Biochemist: This site on ArsD, an arsenical resistance operon repressor from Listeria grayi, mixes greasy helical surface with charged side chains. How can an antibody Fv cover the one without stranding the other?

The target: MREIICYCLQDDPESEELEIFRETKKAIETEAFKRIMEKTPEMQLYIKTDSPEAFRKNRLVAQKLVDEGEAAFPLVFLDGAIYRSGKFIEMKELAALLNIGISIQREEE

The starting Fv: VH: EVQLVESGGGVVQPGRSLRLSCAASGFYFFVSPMHWVRQAPGRGLEWVAVIWPFNLGIHYVDSVKGRFTISRDNSKNTLYLQMNSLRAEDTAVYFCASLAEDLKSEDDYWGQGTLVTVSS VL: DIQMTQSPSSLSASVGDRVTITCRASQSIGKLLNWYQQKPGKAPNLLIFAASRLKSGVPSRFSGSGSGTEFTLTISSLQPEDFAAYYCLQWKSDPLTFGQGTRLEIK

Predicted complex (target, then binder):
Amino acid sequence: MREIICYCLQDDPESEELEIFRETKKAIETEAFKRIMEKTPEMQLYIKTDSPEAFRKNRLVAQKLVDEGEAAFPLVFLDGAIYRSGKFIEMKELAALLNIGISIQREEE
Amino acid sequence: EVQLVESGGGVVQPGRSLRLSCAASGFYFFVSPMHWVRQAPGRGLEWVAVIWPFNLGIHYVDSVKGRFTISRDNSKNTLYLQMNSLRAEDTAVYFCASLAEDLKSEDDYWGQGTLVTVSS
Amino acid sequence: DIQMTQSPSSLSASVGDRVTITCRASQSIGKLLNWYQQKPGKAPNLLIFAASRLKSGVPSRFSGSGSGTEFTLTISSLQPEDFAAYYCLQWKSDPLTFGQGTRLEIK
């Protein structure tokens, strides 16, 4: 099961990366995508102002905030491990991570 | 405002090819499964093909498999249908669509259609 | 493949009548069914999604019911603008399949 969890200190309605992440999460949670995917990846976005408990419950997040402060964020986890610190996940990366473990249908001649 | 605009239809002889295009705007094309649906004159709707985002899959109705190829270009927000070896029974209005395929979302978008006529 | 059998194929009714259109699936599709209305020369318009959920802006005289293999679209008090073709669509599995259609005519 692929799990992608992002921690951001603030919402930014102008952020293209946040918009892409949210729209991708909405899409994969639809019945259509559940029908086609072998295992539905889990995607989650926590904004500190909306979900302060999520920042406290994850020890790695809490430690990053203590050790590096705001500079560690956005903080991206992949399968429970820190994947990226200080920069958000890009669209190409997200597309590649979602494709992991998914069979690609081949066209026959 | 969501728009889907088909183009590329026309009159062709049997055995020839056409390429349909569908320009999309106003919604998140890159995460949407995209469909082609056709309707022969005076007849019902027939689903033709789907292409899923993220290379998750391509499926066709049996009657067009091996002759039609669906594709997408996310950088241009454009869906395509390459139709080869056309037959008289392929004569129809071809719609591109993003269908409501969820228990909660009512988002459902159709183009105006483009007419393909296959006749001698 | 899932076949959708829609009935009746055509129907005449008067303004004010209650009209019922039925679709049967060849296997269970849960609630993964939509109803569409199509007027001549136009693209289909979604009326009902997920078997029973009314799309925003669709008049409340339209309703959908059913689950599994049998589904109905009901128009509780027919209006002149309701004469059109109606189609169900299953979206449980590819290939997606439409019912054959019902042509609703006003007497």
């Amino acid at each position: 099961m692929r799990e992608i969890i992002c921690y951001c200190l603030q919402d930014d309605p102008e952020s293209e990366e946040l918009e892409i992440f949210r729209e991708t999460k909405k899409a994969i949670e639809t019945e259509a995508f559940k029908r086609i995917m072998e295992k539905t990846p889990e995607m989650q976005l926590y904004i500190k102002t909306d979900s302060p408990e999520a920042f406290r419950k994850n020890r790695l997040v809490a430690q990053k905030l203590v050790d590096e402060g705001e500079a560690a964020f956005p903080l991206v986890f992949l399968d429970g491990a820190i994947y990226r610190s200080g920069k958000f996940i890009e669209m190409k990366e997200l597309a590649a991570l979602l494709n992991i473990g998914i069979s690609i249908q081949r066209e026959e001649e | 405002e969501v728009q889907l605009v088909e183009s590329g239809g026309g009159v062709v002889q049997p055995g020839r090819s056409l390429r349909l295009s569908c320009a999309a705007s106003g919604f998140y094309f890159f995460v949407s499964p995209m469909h082609w649906v056709r309707q022969a004159p005076g007849r019902g709707l027939e689903w033709v093909a789907v292409i899923w985002p993220f290379n998750l899959g391509i499926h066709y109705v049996d009657s067009v498999k091996g002759r039609f190829t669906i594709s997408r270009d996310n950088s241009k927000n454009t869906l395509y249908l390459q139709m080869n070896s056309l037959r008289a029974e392929d004569t129809a209005v071809y719609f591109c669509a993003s269908l409501a395929e969820d228990l909660k979302s009512e988002d459902d978008y159709w183009g105006q259609g483009t007419l393909v006529t296959v006749s001698s | 493949d899932i076949q959708m059998t829609q009935s009746p194929s055509s129907l005449s009714a008067s303004v004010g009548d209650r009209v019922t259109i039925t679709c049967r699936a060849s296997q269970s599709i849960g609630k993964l069914l939509n109803w569409y209305q199509q007027k001549p020369g136009k693209a289909p318009n979604l009326l009902i999604f997920a078997a029973s959920r009314l799309k925003s802006g669709v008049p409340s005289r339209f309703s959908g019911s059913g689950s599994g293999t049998e589904f109905t679209l009901t128009i509780s008090s027919l209006q002149p603008e309701d004469f059109a073709a109606y189609y169900c669509l299953q979206w449980k599995s590819d290939p997606l399949t439409f019912g054959q259609g019902t042509r609703l005519e006003i007497k």

Structural biologist: Heavy CDR-H1 and CDR-H2 lie over the helices, while heavy CDR-H3 and light CDR-L3 meet the target around E31 and R35. Numbering is sequential along each chain. All structures and effects here are model predictions, untested by experiment. Each candidate is compared with the template, the best design so far.

Biochemist: What does heavy D102L do?

Structural biologist: It is predicted to be very harmful. This CDR-H3 aspartate rests on target T30 and hydrogen-bonds to the backbone of target E31. Leucine cannot make that bond, which may be why no reliable binding mode emerges.

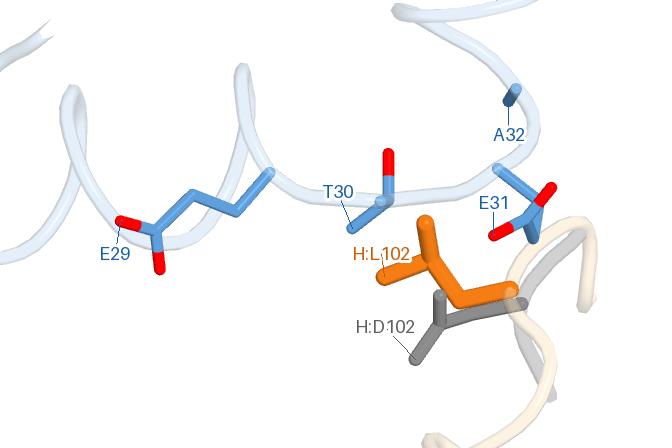
Heavy D102L overlaid on the template's pose near target T30 and E31, with the old side chain gray, the new one orange and target residues blue. Throughout, dashed lines are the polar contacts of just the one model drawn; some don't hold up in repeat predictions, and the text doesn't count them.

Biochemist: And heavy N55S with light K92L?

Structural biologist: The pair is predicted to be harmful. Both positions are peripheral before and after, heavy 55 grazing target N99 and light 92 target R35. Heavy L56 loses target I102 while heavy F30 gains target A95, but neither substitution can be singled out.

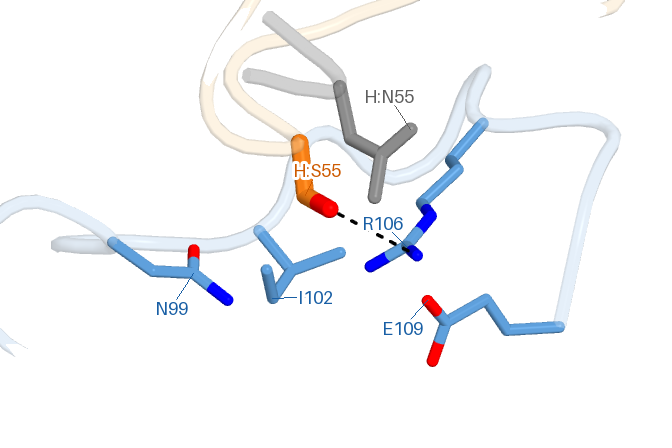
Heavy N55S with target N99, I102 and R106.

Biochemist: What about heavy F30Y/F54K?

Structural biologist: That is predicted to be severely harmful, and the complex cannot be modelled with confidence. In the template, heavy F30 covers target I20 and M91, and heavy F54 lies against target T24, F33, A95 and L98. Adding a hydroxyl and a charge to such greasy surroundings is probably costly, though their shares are unknown.

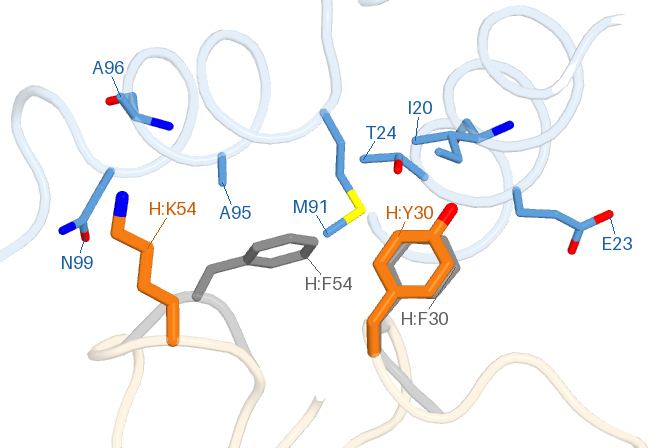
Heavy F30Y/F54K overlaid on the template's pose near target I20, T24, M91 and A95.

Biochemist: How does heavy P33L fare?

Structural biologist: It is predicted to be highly harmful. This CDR-H1 proline sits against target F33, and with leucine there is no dependable pose. Leucine is also nonpolar, so proline's compact shape or backbone restraint may be what matters.

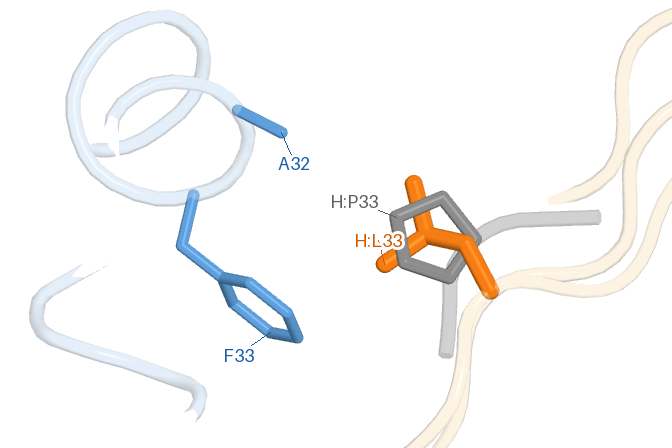
Heavy P33L with target A32 and F33.

Biochemist: And heavy V31P, in the same loop?

Structural biologist: The candidate is predicted to be harmful. Proline keeps valine's contacts with target T24 and A27 and adds E23. Despite gains elsewhere, heavy Y28 loses its hydrogen bond to target E19, and light D94 its salt bridge to target R35. Proline may shift how the loop sits.

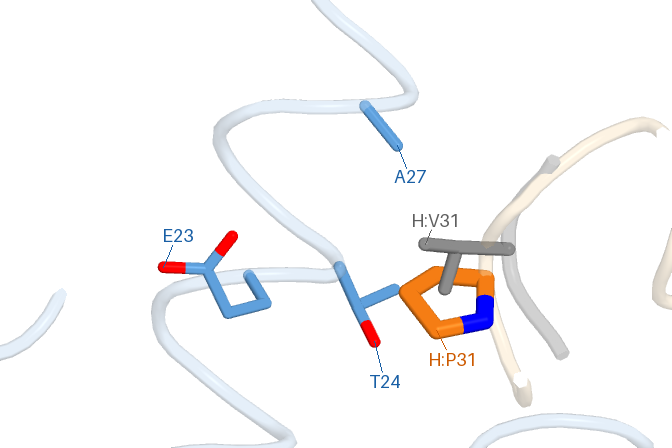
Heavy V31P with target E23, T24 and A27.

Biochemist: What happens with heavy W52Y?

Structural biologist: This substitution is predicted to be helpful, and it enters the template. The CDR-H2 tryptophan spreads over target A32, F33, R35 and I36. Tyrosine keeps the packing on I36 and hydrogen-bonds to R35. A smaller ring with a polar tip seems to suit this border between greasy and charged surface.

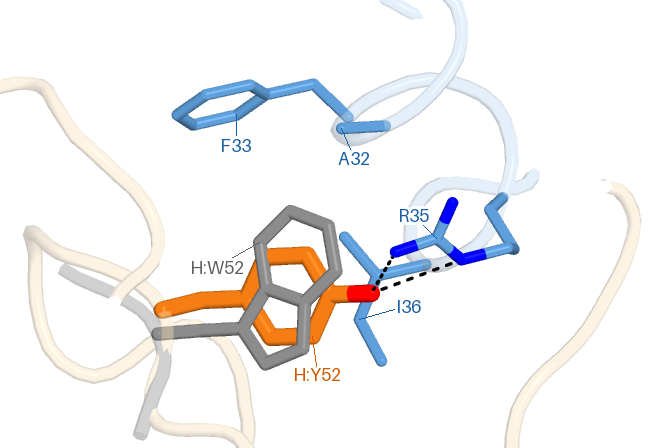
Heavy W52Y with target A32, F33, R35 and I36.

Biochemist: And heavy Y28M?

Structural biologist: It is predicted to be strongly harmful. Methionine still lies against target E19 and E23, but this CDR-H1 position no longer hydrogen-bonds to E19. Beside two glutamates, nonpolar contact alone appears a poor replacement for tyrosine's hydroxyl.

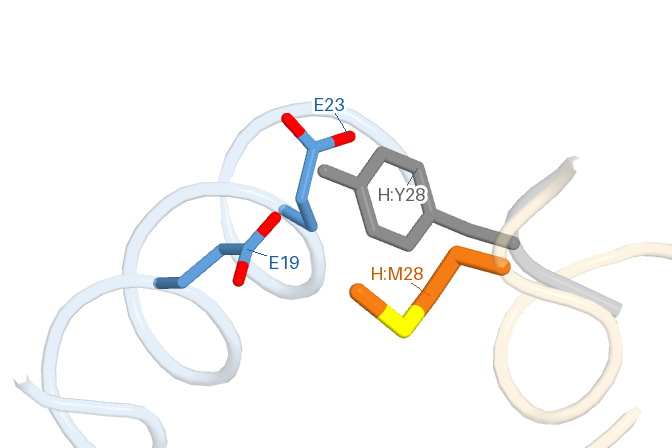
Heavy Y28M with target E19 and E23.

Biochemist: What does light S93R do?

Structural biologist: It is predicted to be harmless, with no real gain, so the template stays. The CDR-L3 serine only brushes target R35, whereas arginine forms a salt bridge with target E107. That pairing may barely repay the cost of shedding water.

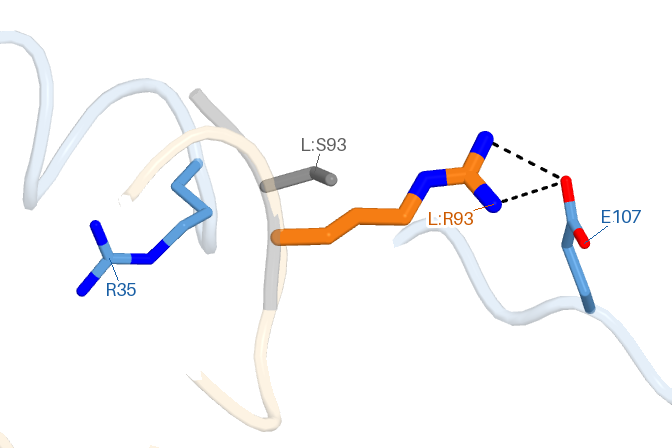
Light S93R with target R35 and E107.

Biochemist: And light S93P?

Structural biologist: Proline is predicted to be harmless too, and is not kept. Like serine, it just skims target R35. With such different side chains tolerated, this position seems to contribute little.

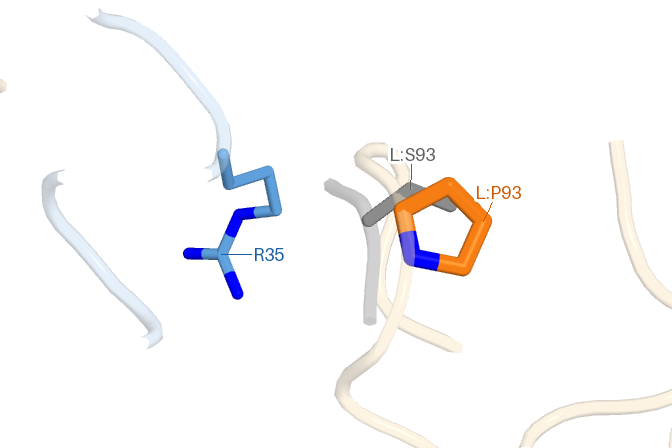
Light S93P with target R35.

Biochemist: How about heavy F30W/N55L?

Structural biologist: Together they are predicted to be harmful. Tryptophan covers target I20 and M91, as phenylalanine does. Heavy N55 has a backbone-mediated hydrogen bond with target N99 in this template, and leucine leaves only a glancing contact. Either that loss or the bulkier ring could be responsible.

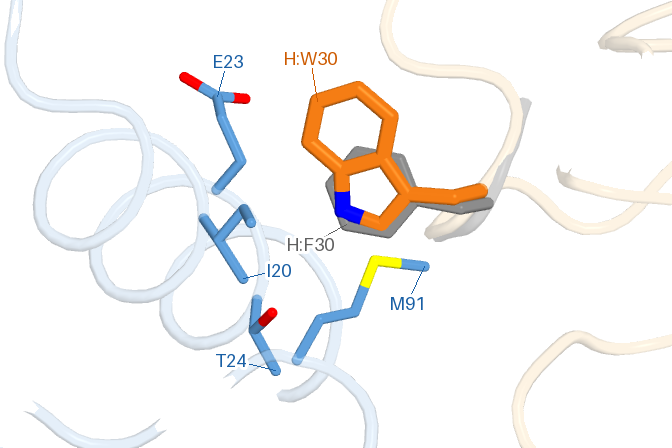
Heavy F30W with target I20, E23, T24 and M91.

Biochemist: What of heavy D102N?

Structural biologist: It is predicted to be harmful. Asparagine stays against target T30 but loses the bond to the target E31 backbone, and neighbouring heavy E101 loses its main-chain bond to target A32. Since leucine also fares badly, the carboxylate itself probably matters as a strong hydrogen-bond acceptor.

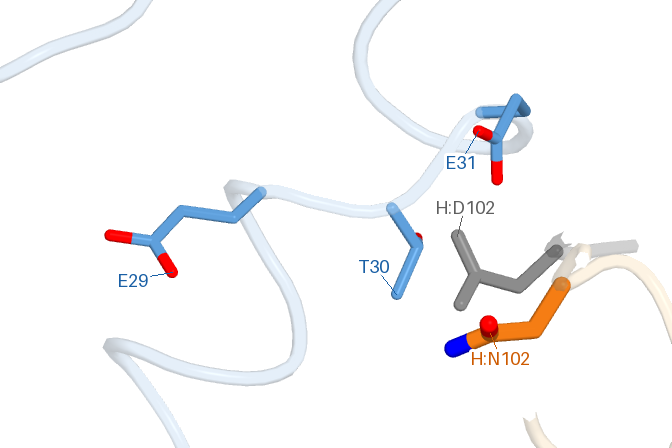
Heavy D102N with target E29, T30 and E31.

Biochemist: And light D94V?

Structural biologist: The change is predicted to be helpful and is carried forward. Valine gives up aspartate's salt bridge with target R35 and makes only slight contact there. Meanwhile heavy Y52 gains packing on target A32 and F33 and a hydrogen bond to the A32 backbone, although heavy F54 loses target F33. Better seating of the tyrosine may outweigh the lost ion pair.

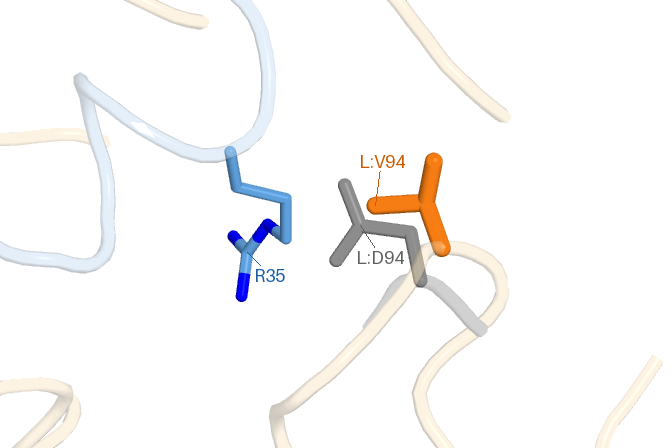
Light D94V with target R35.

Biochemist: What about heavy F30L/V31L?

Structural biologist: That combination is predicted to be very harmful, leaving no trustworthy pose. It removes the ring over target I20 and M91 and enlarges the side chain against target E23, T24 and A27. Both positions remain hydrophobic, so shape is the likely issue, at either or both.

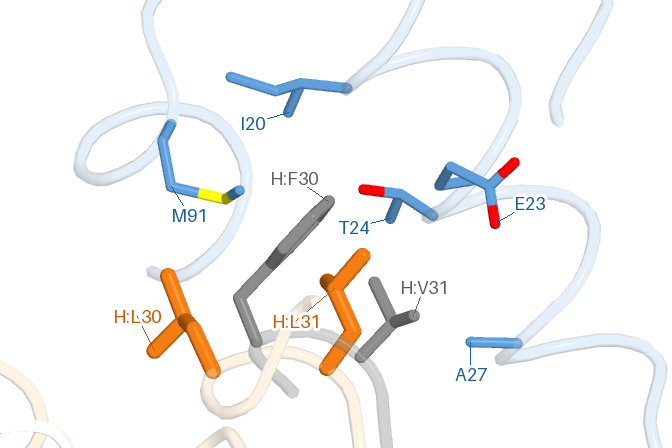
Heavy F30L/V31L with target I20, E23, T24, A27 and M91.

Biochemist: And heavy V31P on the present template?

Structural biologist: Here it is predicted to be severely harmful. Proline keeps target E23 and T24 but loses A27, and heavy F54 loses its backbone-mediated bond with target N99. As before, heavy D107 gains a salt bridge with target K26, which does not compensate. Valine's shape seems to fit this helix face better.

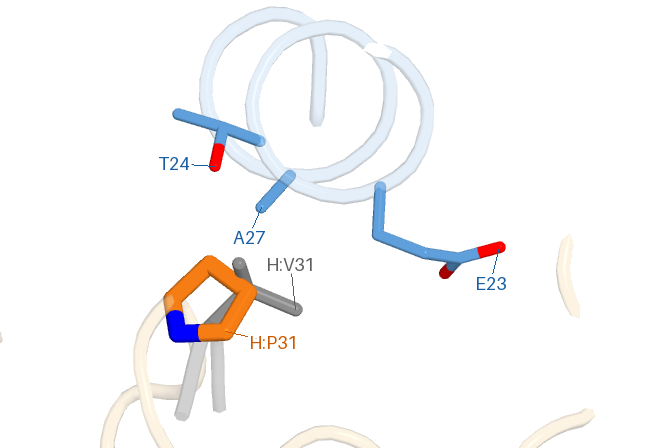
Heavy V31P with target E23, T24 and A27.

Biochemist: What does heavy G57A with light L96V do?

Structural biologist: The pair is predicted to be helpful, and both are kept. In CDR-H2, glycine grazes target R106, whereas alanine grazes target I36. In CDR-L3, light 96 hardly reaches target R35 either way. Heavy F30 gains contact with target E23, but these small shifts do not explain the gain or assign the credit.

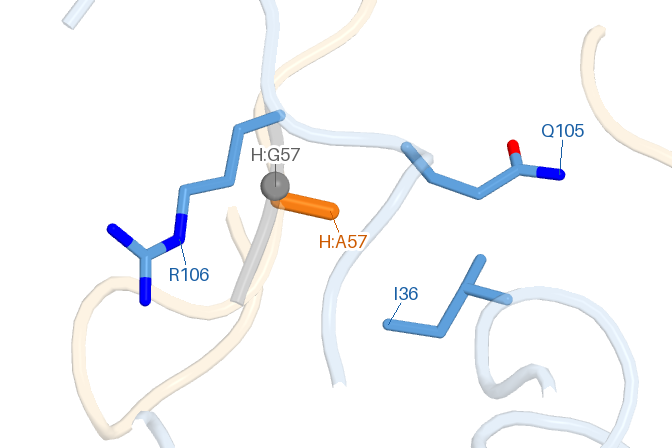
Heavy G57A with target I36, Q105 and R106.

Biochemist: Which design comes out best overall?

Structural biologist: That candidate, carrying heavy W52Y/G57A and light D94V/L96V. It is predicted to be much better than the start, with a confidently modelled interface.

Its sequence: VH: EVQLVESGGGVVQPGRSLRLSCAASGFYFFVSPMHWVRQAPGRGLEWVAVIYPFNLAIHYVDSVKGRFTISRDNSKNTLYLQMNSLRAEDTAVYFCASLAEDLKSEDDYWGQGTLVTVSS VL: DIQMTQSPSSLSASVGDRVTITCRASQSIGKLLNWYQQKPGKAPNLLIFAASRLKSGVPSRFSGSGSGTEFTLTISSLQPEDFAAYYCLQWKSVPVTFGQGTRLEIK

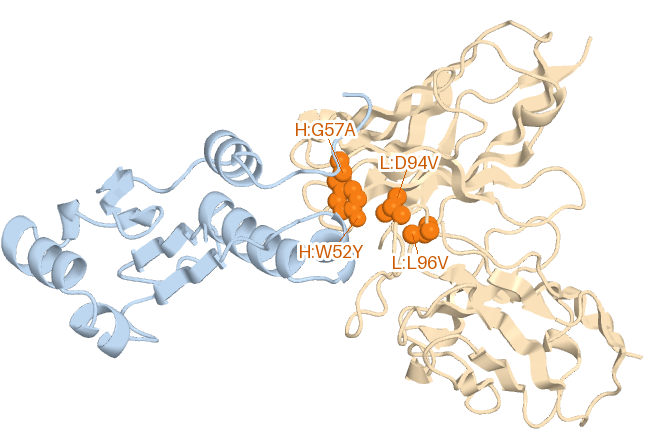
The final complex, with the target pale blue, the binder pale orange and side chains that differ from the start as orange spheres.

Biochemist: So what does this target want from a binder?

Structural biologist: The predictions favor closely fitted nonpolar side chains on the helices: heavy V31 against target T24 and A27, and heavy P33 against target F33. Heavy F30 covers target I20 and M91, and heavy F54 target A95 and L98, though these rings are only ever changed alongside other residues.

Around them, the predictions favor precise hydrogen bonds: heavy Y28 to target E19, heavy D102 to the target E31 backbone, and heavy Y52 to target R35 and the A32 backbone. Heavy E101 supplies a salt bridge to target R35, while light 94 does better as valine than as a second acid.

Avoid proline at heavy 31, leucine at heavy 33, and removing the hydroxyl at heavy 28 or the carboxylate at heavy 102. Light 93 is tolerant, but an extra salt bridge there brings no predicted benefit.